Mutating an antibody Fv against a bacterial zinc finger protein

The target was a bacterial CHC2 zinc finger domain-containing protein, possibly a single domain of it.

Target sequence: KSPIEEIIGEHVQLRNSGGGNLKGICPFHDEKSPSLSVSPPRGLYYCFGCQAGGDVTRFLRDIEHLDFSEAVERLASRANITLR

Starting Fv, numbered sequentially along each chain: VH: DVQLQESGPSLVKPSQTLSLTCSVTGDSVTNYSESWIRKFPGNRLEYMGYVNYRGRTFYNPSLKSRISITRDTSKNQYYLDLNSVTTEDTATYYCANSANYYWGQGTLVTVSA VL: DIVLTQSPATLSVTPGNSVSLSCRASQSVGSLLHWYQQKSHESPRLLIKYVSTKESGIPSRFSGSGSGTDFTLSINSVETEDFGMYFCQQRKNKMWTFGGGTKLEIK

The predicted pose of the binder on its target:
């Protein structure tokens, strides 16, 4: 699994939506329909409902309230585990 | 090295607004998310809400009509306002950085007539 | 809200003995579970993040384990400076919640 799929998947139930994209309910605003789109090949997410979007580092900073260095550390820790 | 320190009144009357300041040294508030957490008598912790590095807020639904968290980038400070307090709001109030790695010293606020 | 239930509420221990503190979540929090220590007259301190990752400076006698809904903080050979309150916290969703705490006290 790509880092963005793994990280976002811990917070959001993701479903395949075709074309290599995943969909889920956006965690950044209140709605019940799946407006969050995740593209693992591009390493990007975007919410059509609230326009939140970016790369996995930005997602981590926004969802887990990490500063930049903490988000990088979080990613490095997961990459270490994945390489096993 | 980032340090946080709470300040404000130690006594507030019921129905008034509780206003606290979190002063930050060692870096700019624009680089961090900041949380307010309170500890009630009896050691129960309650997460109150945050303001993130881009200025977006989240509030605990149990407080949402009464709480406001703001920041002033020129003074490098965060603020907590809690309206219409009752004696049940008596607690030690903490500010904490992004991931709650570092907490301020805490300030006890008593709500009493 | 995700409710975290910590047990026991109070744990009395003689220094040198080992203890385990339980945290149970009302629904899965995956690996987004953290542990804090609060000693008397001090602010909370992050001990363990993401279930099992010790924060810098935390003694090796502390360890965390678990997944999903059941989590454990273990302290091997408790030392006198370890007495105080221990809280778990989940960050699965925007509404972060804490457990009710376990008081670790000298027997």
């Amino acid at each position: 699994k790509s880092p963005i799929e793994e990280i976002i998947g811990e917070h959001v139930q993701l479903r395949n939506s075709g074309g290599g994209n995943l969909k889920g309910i956006c965690p950044f605003h209140d709605e019940k329909s799946p407006s969050l789109s995740v593209s693992p090949p591009r390493g990007l997410y975007y919410c059509f409902g609230c326009q939140a979007g970016g790369d996995v580092t930005r997602f981590l900073r926004d969802i887990e309230h990490l500063d930049f260095s903490e988000a990088v550390e979080r990613l490095a820790s997961r990459a270490n585990i994945t390489l096993r | 090295d980032v340090q946080l320190q709470e300040s404000g009144p130690s006594l507030v009357k019921p129905s008034q607004t509780l206003s606290l300041t979190c002063s930050v040294t060692g870096d700019s508030v624009t680089n961090y998310s900041e949380s307010w957490i309170r500890k009630f008598p009896g050691n129960r912790l309650e997460y109150m809400g945050y303001v993130n590095y881009r200025g977006r807020t989240f509030y605990n639904p149990s407080l949402k009509s009464r709480i406001s968290i703001t920041r002033d980038t020129s003074k490098n400070q965060y603020y907590l306002d809690l309206n219409s307090v009752t004696t049940e709001d008596t607690a030690t109030y903490y500010c904490a950085n992004s991931a709650n790695y570092y907490w301020g010293q805490g300030t006890l606020v008593t709500v009493s007539a | 809200d995700i409710v975290l239930t910590q047990s026991p509420a109070t744990l009395s221990v003689t220094p040198g003995n080992s203890v385990s503190l339980s945290c149970r979540a009302s629904q899965s929090v995956g690996s987004l579970l953290h542990w804090y220590q609060q000693k008397s007259h001090e602010s909370p301190r992050l001990l363990i993040k993401y279930v099992s990752t010790k924060e810098s400076g935390i003694p090796s006698r502390f360890s965390g384990s678990g997944s999903g809904t059941d989590f454990t903080l273990s302290i091997n050979s408790v030392e006198t400076e370890d007495f105080g309150m221990y809280f778990c916290q989940q960050r699965k969703n925007k509404m972060w919640t804490f457990g009710g705490g376990t008081k670790l006290e000298i027997k």

All structures and binding changes here came from a computational model assessing predicted interfaces, and none was measured.

The first step, VH R54E + R56H in CDR-H2, outperformed the starting design in silico. VH Arg54 had formed a salt bridge with target Asp62, but it also sat near the like charge of target Arg58. Glutamate bridged to Arg58 instead, and VH Tyr53 gained a hydrogen bond to that arginine, although VL Lys49 lost its bridge to target Glu73. VH position 56 made no steady contact either way, so the charge reversal was the likelier cause. Both mutations entered the running best.

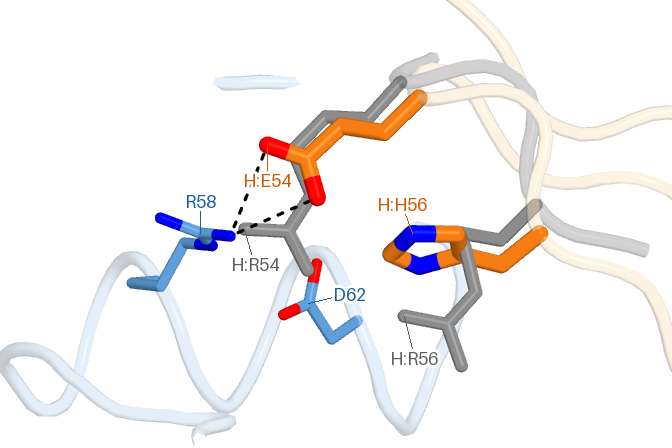
VH R54E + R56H beside target Arg58 and Asp62, with old side chains gray, new ones orange and target residues blue. Only one of the repeated predictions is pictured each time, with dashes for its possible hydrogen bonds; a bond that most other predictions lack is treated as absent in the text.

VH Y50H + VL Y50L + VL W96N was expected to hurt badly. VH Tyr50 and VL Trp96 had rested against target His65, while VL Tyr50, in CDR-L2, lay against target Glu64 and Arg74 and hydrogen-bonded to Glu64. With all these aromatics made smaller, the model could not place the antibody reliably. Lost packing was a plausible reason, though no single mutation could be blamed.

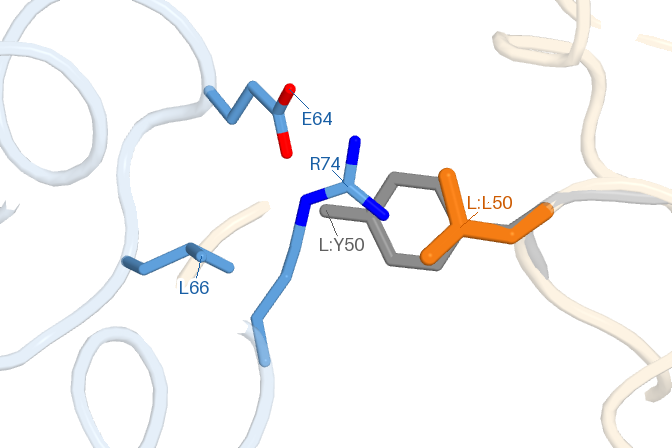
VL Y50L, overlaid on the earlier design's pose, with target Glu64, Leu66 and Arg74.

Next came VH E54Q + VH S98T + VL S31K, far inferior by the score. There was no trustworthy pose, so we had only the old contacts to reason from. Glutamine removed the charge that paired with target Arg58, threonine added a branch against target His65, and a long lysine replaced the serine hydrogen-bonded to target Glu10. Offering a positive charge near that glutamate did not save the combination.

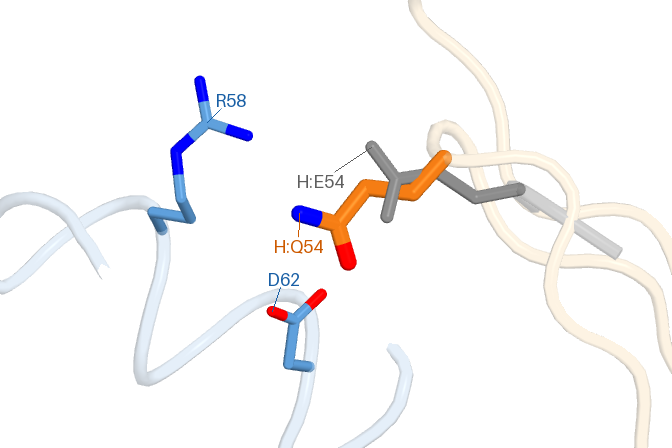
VH E54Q with target Arg58 and Asp62.

VL G30A + L32G, in CDR-L1, was expected to give a much weaker binder. VL Gly30 had only grazed target Glu10, whereas VL Leu32 had nestled against Glu10 and His11 on a target helix. Glycine removed that side chain and may have loosened the loop, but the predicted complex was too uncertain to tell.

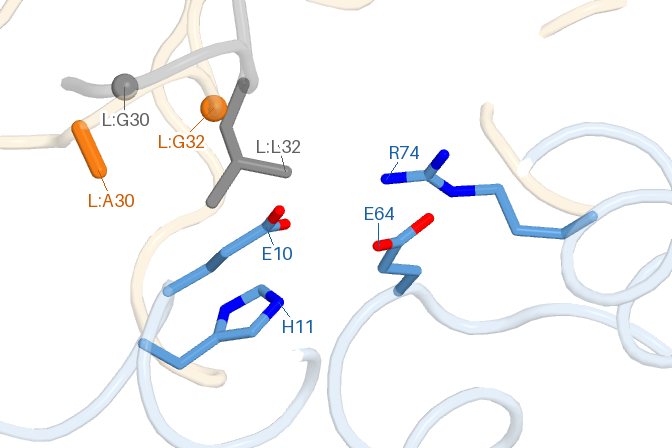
VL G30A + L32G with target Glu10, His11, Glu64 and Arg74.

VH N100Y + VL Y50I underperformed heavily in silico. VH Asn100, in CDR-H3, had merely brushed target Asp67 and Glu70. Isoleucine at VL position 50 offered neither a flat ring for target Glu64 and Arg74 nor a hydroxyl to bond with. Again no dependable pose emerged, which cast suspicion on losing that tyrosine without clearing the bulkier VH residue.

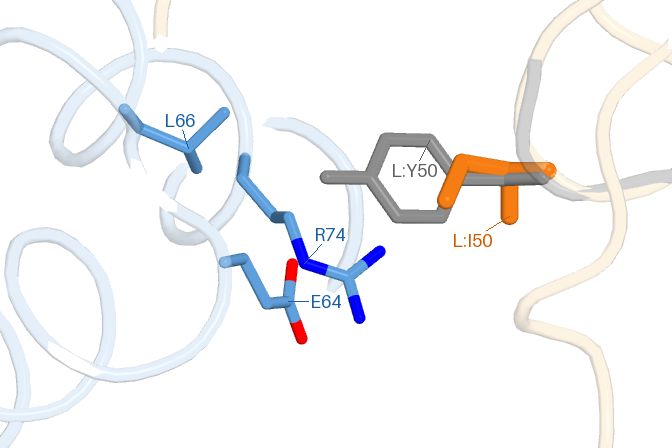
VL Y50I, overlaid on the earlier design's pose, with target Glu64, Leu66 and Arg74.

In CDR-L3, VL R91K + K94L was expected to help. VL position 91 stayed at the fringe of target His11. VL Lys94 had leaned on target Phe28, and leucine kept that contact while also reaching target Ile63. Meanwhile VL Trp96 gained packing against target Glu64. A nonpolar side chain probably suited the greasy Phe28 and Ile63 patch better than a charged one, and the pair was carried forward.

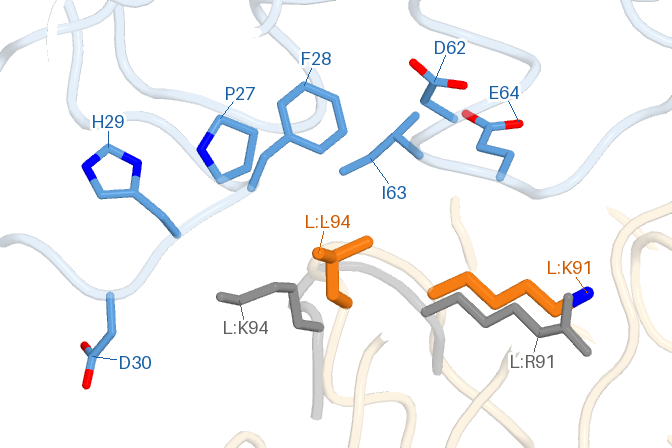
VL R91K + K94L with target Pro27, Phe28, His29, Asp30, Asp62, Ile63 and Glu64.

VH Y53P + VL L32S came out far inferior by the score. VH Tyr53 had hydrogen-bonded to target Arg58 and Asp62 and lain against Arg61, while proline held no steady contact. The small VL Ser32 only skimmed target Glu10, His11 and Glu64, and the hydrogen bond to target Arg74 passed from VL Tyr50 to VL Ser31. Either thinned patch could have caused the drop.

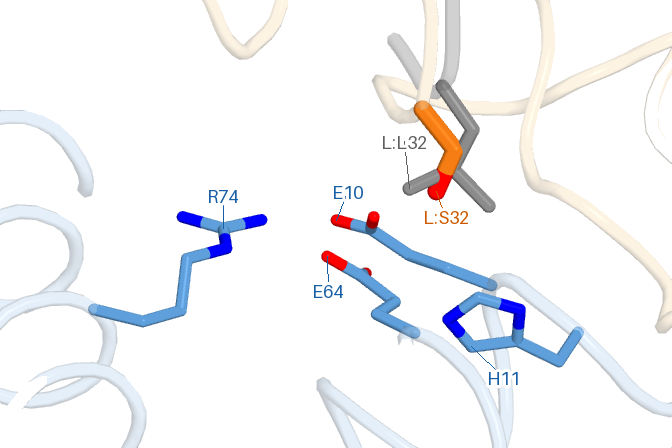
VL L32S with target Glu10, His11, Glu64 and Arg74.

With VL W96Y alone, the design was expected to be a stronger binder. Tryptophan had packed against target Glu64 and His65. Tyrosine still packed against His65 and added hydrogen bonds to it and to the backbone of target Ile63. The likely lesson was that this site rewarded a ring carrying a well-placed hydroxyl. This became the running best.

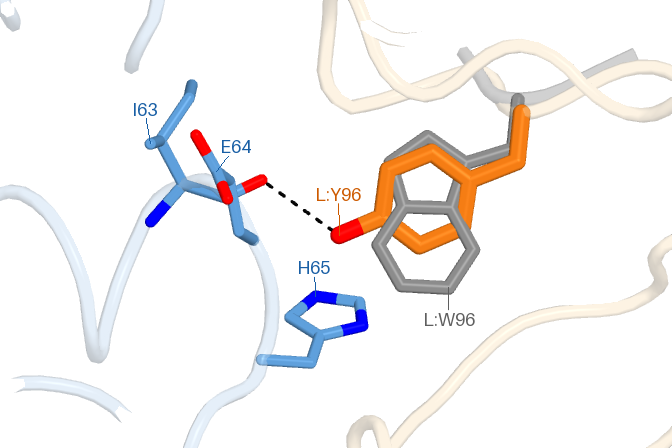
VL W96Y with target Ile63, Glu64 and His65.

VH N31D + Y32I, in CDR-H1, performed about level with the running best in silico. Both original residues had made only glancing contact, near target Asp67 and, for the asparagine, Arg61. VH Asp31 still grazed Asp67, VH Ile32 had no steady partner, and VH Ser33 slipped off target His65. This edge seemed to contribute little, and the pair was not kept.

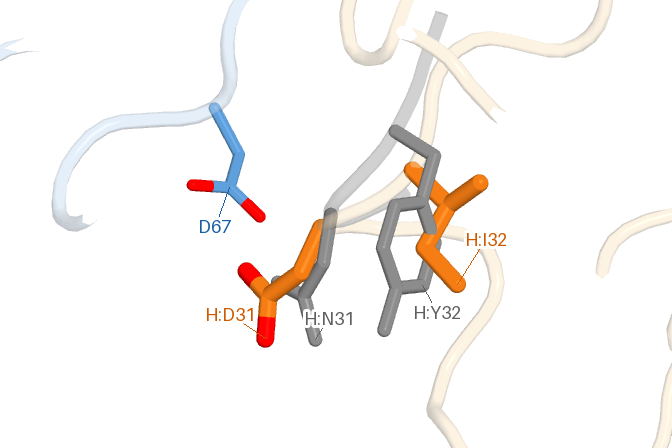
VH N31D + Y32I with target Asp67.

On its own, VH Y32I was expected to make no real difference. Isoleucine brushed target Asp67 much as tyrosine had, and VH Asp27 came near that like charge without evident cost. The tyrosine stayed.

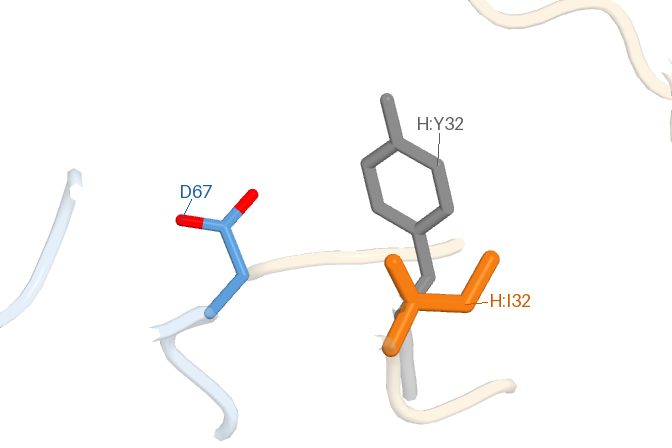
VH Y32I with target Asp67.

VH A99S + VL L32G was expected to hurt. VH Ala99 had sat lightly against target His65, Leu66 and Glu70, and serine made a backbone-to-backbone hydrogen bond with His65 and a hydrogen bond to Glu70. But VL Gly32 gave up the packing on target Glu10 and His11, and target Arg74 again switched from VL Tyr50 to VL Ser31. The missing leucine probably outweighed the new bonds.

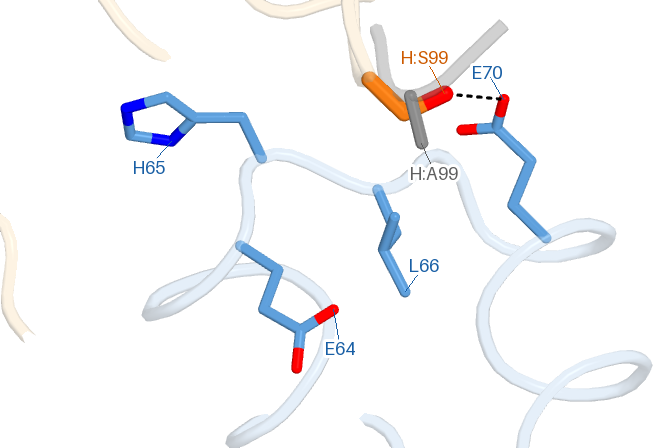
VH A99S with target Glu64, His65, Leu66 and Glu70.

The single mutation VL L32F underperformed by a wide margin in silico. Phenylalanine kept the leucine's contacts with target Glu10 and His11 and extended to Glu64, yet neighbouring VL Ser31 lost its hydrogen bond to Glu10. Touching more of the target was not enough, perhaps because the rigid ring fitted poorly and nudged the loop.

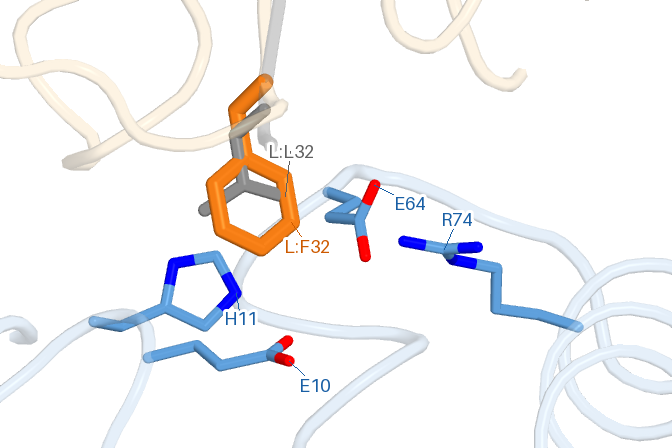
VL L32F with target Glu10, His11, Glu64 and Arg74.

For VL L32Q + Y50F, the expectation was a far weaker binder. Glutamine put a polar group where leucine had packed on target Glu10 and His11. Phenylalanine kept the ring of VL Tyr50 but lacked the hydroxyl for hydrogen bonding to target Glu64 and Arg74. The model settled on no reliable arrangement, and either change might have been responsible.

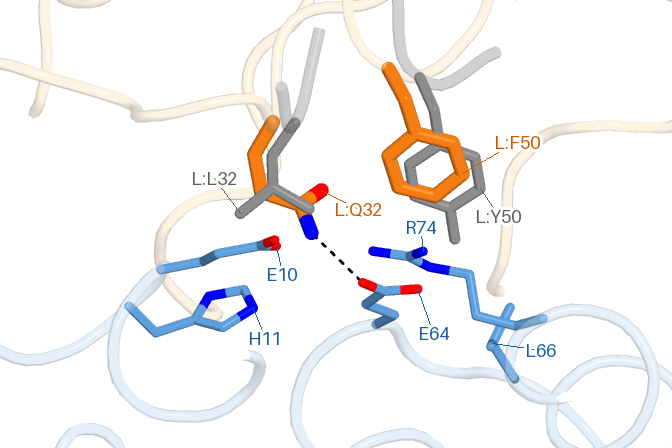
VL L32Q + Y50F with target Glu10, His11, Glu64, Leu66 and Arg74.

VH N31D + VH E34P + VL G30S proved superior by the score. Neither new VH residue contacted the target steadily, but VL Ser30, replacing a glycine with no steady partner, packed against target Glu10 and hydrogen-bonded to its backbone. VH Ser98 gained packing and a hydrogen bond at target His65, and VL Lys91 settled against target Glu64. In exchange, VH Ser33 left His65 and VH Tyr53 lost its bonds to target Arg58 and Asp62. The new serine was the most direct explanation, though the proline might have acted indirectly. All three joined the running best.

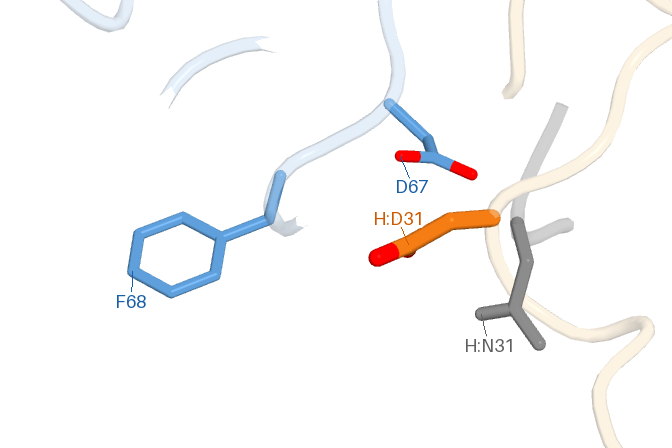
VH N31D with target Asp67 and Phe68.

VH Y50W + VH S98A + VL L32E underperformed in silico. VH Trp50 and VH Ala98 still packed against target His65, but the serine's hydrogen bond was gone, as were those from VH Ala99 and VL Tyr96 to the same residue. VL Glu32 gained a hydrogen bond to target His11 and a salt bridge to Arg74, while sitting near the like charge of target Glu64. That repulsion and the weakened His65 network may have outweighed the gains, which included a bridge from VH Asp31 to target Arg61.

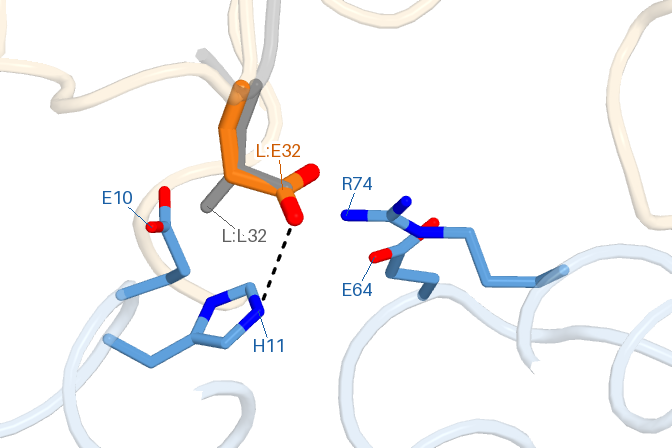
VL L32E with target Glu10, His11, Glu64 and Arg74.

VL S30L was expected to hurt severely. Leucine still packed against target Glu10, but the serine's hydrogen bond to its backbone disappeared, and VL Ser31 and VL Lys92 lost their bonds to Glu10 too. A bridge from VH Asp31 to target Arg61 did not compensate. The bulky side chain seemed to disrupt a close polar fit.

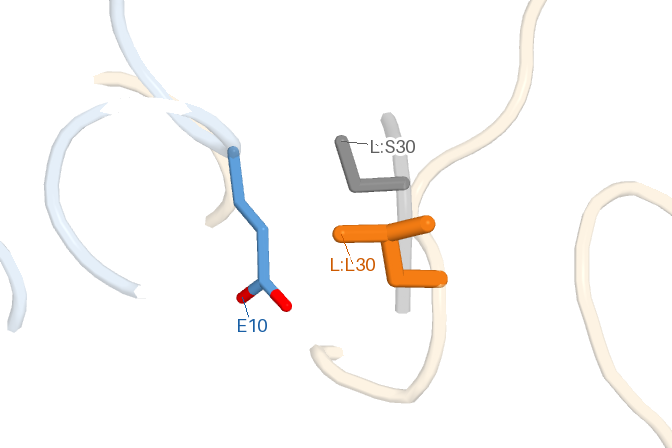
VL S30L with target Glu10.

VH P34W + VH S98L + VL K92F was much inferior by the score. VH Trp34 made no steady contact, and VH Leu98 lost the serine's hold on target His65. VL Phe92 retained the contacts with target His11 but not the lysine's contacts with Glu10. VL Ser30 also lost its bond to Glu10, and VH Tyr101 came away from target Glu70. Although VH Tyr53 regained its bonds to target Arg58 and Asp62, the losses around Glu10 and His65 probably mattered more.

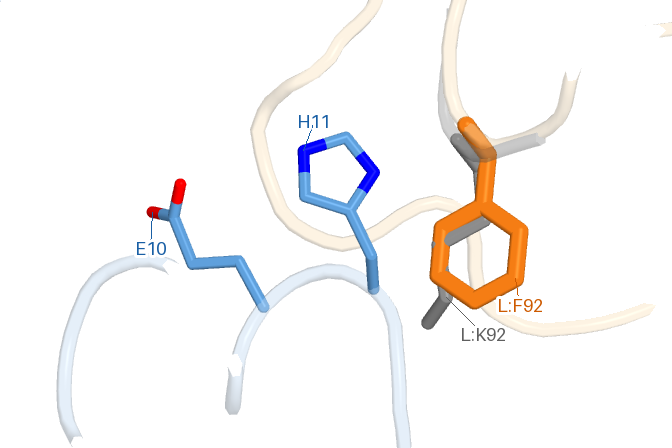
VL K92F with target Glu10 and His11.

The best design overall carried VH N31D + E34P + R54E + R56H and VL G30S + R91K + K94L + W96Y. It had a confidently predicted interface and was expected to be a much stronger binder than the start.

Its sequence: VH: DVQLQESGPSLVKPSQTLSLTCSVTGDSVTDYSPSWIRKFPGNRLEYMGYVNYEGHTFYNPSLKSRISITRDTSKNQYYLDLNSVTTEDTATYYCANSANYYWGQGTLVTVSA VL: DIVLTQSPATLSVTPGNSVSLSCRASQSVSSLLHWYQQKSHESPRLLIKYVSTKESGIPSRFSGSGSGTDFTLSINSVETEDFGMYFCQQKKNLMYTFGGGTKLEIK

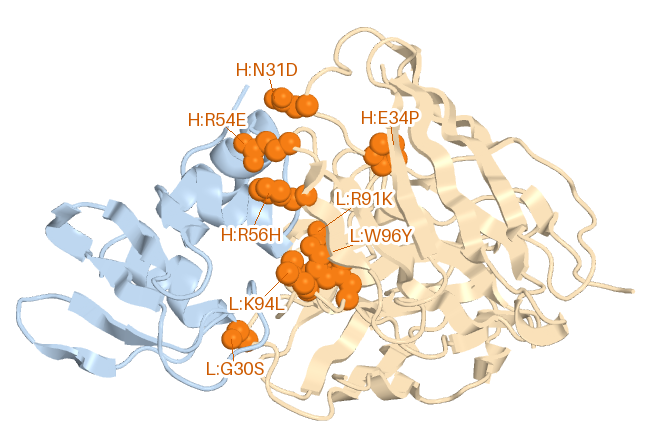
The whole final complex, with the target pale blue, the Fv pale orange and side chains that differ from the start as orange spheres.

So what did this target want? At its Glu10 and His11, the predictions favored small hydrogen-bonding serines at VL positions 30 and 31, leucine at VL 32 and lysine at VL 92. Around its His65 loop, they favored VL Tyr96 and VH Tyr50 for aromatic packing, with small VH Ser98 and VH Ala99 bonding to the backbone. They also favored VL Tyr50 across target Glu64 and Arg74, nonpolar VL Leu94 on target Phe28 and Ile63, and acidic VH Glu54 facing target Arg58, though these rested on combined mutations.

The clearest things to avoid, by these predictions, were a bulky leucine at VL 30 and a phenylalanine at VL 32. Every design that replaced VL Leu32, VL Tyr50 or VH Ser98 fared worse, even if other mutations usually shared the blame. Extra contacts did not appear to pay when they came at the cost of hydrogen bonds to target Glu10 or His65.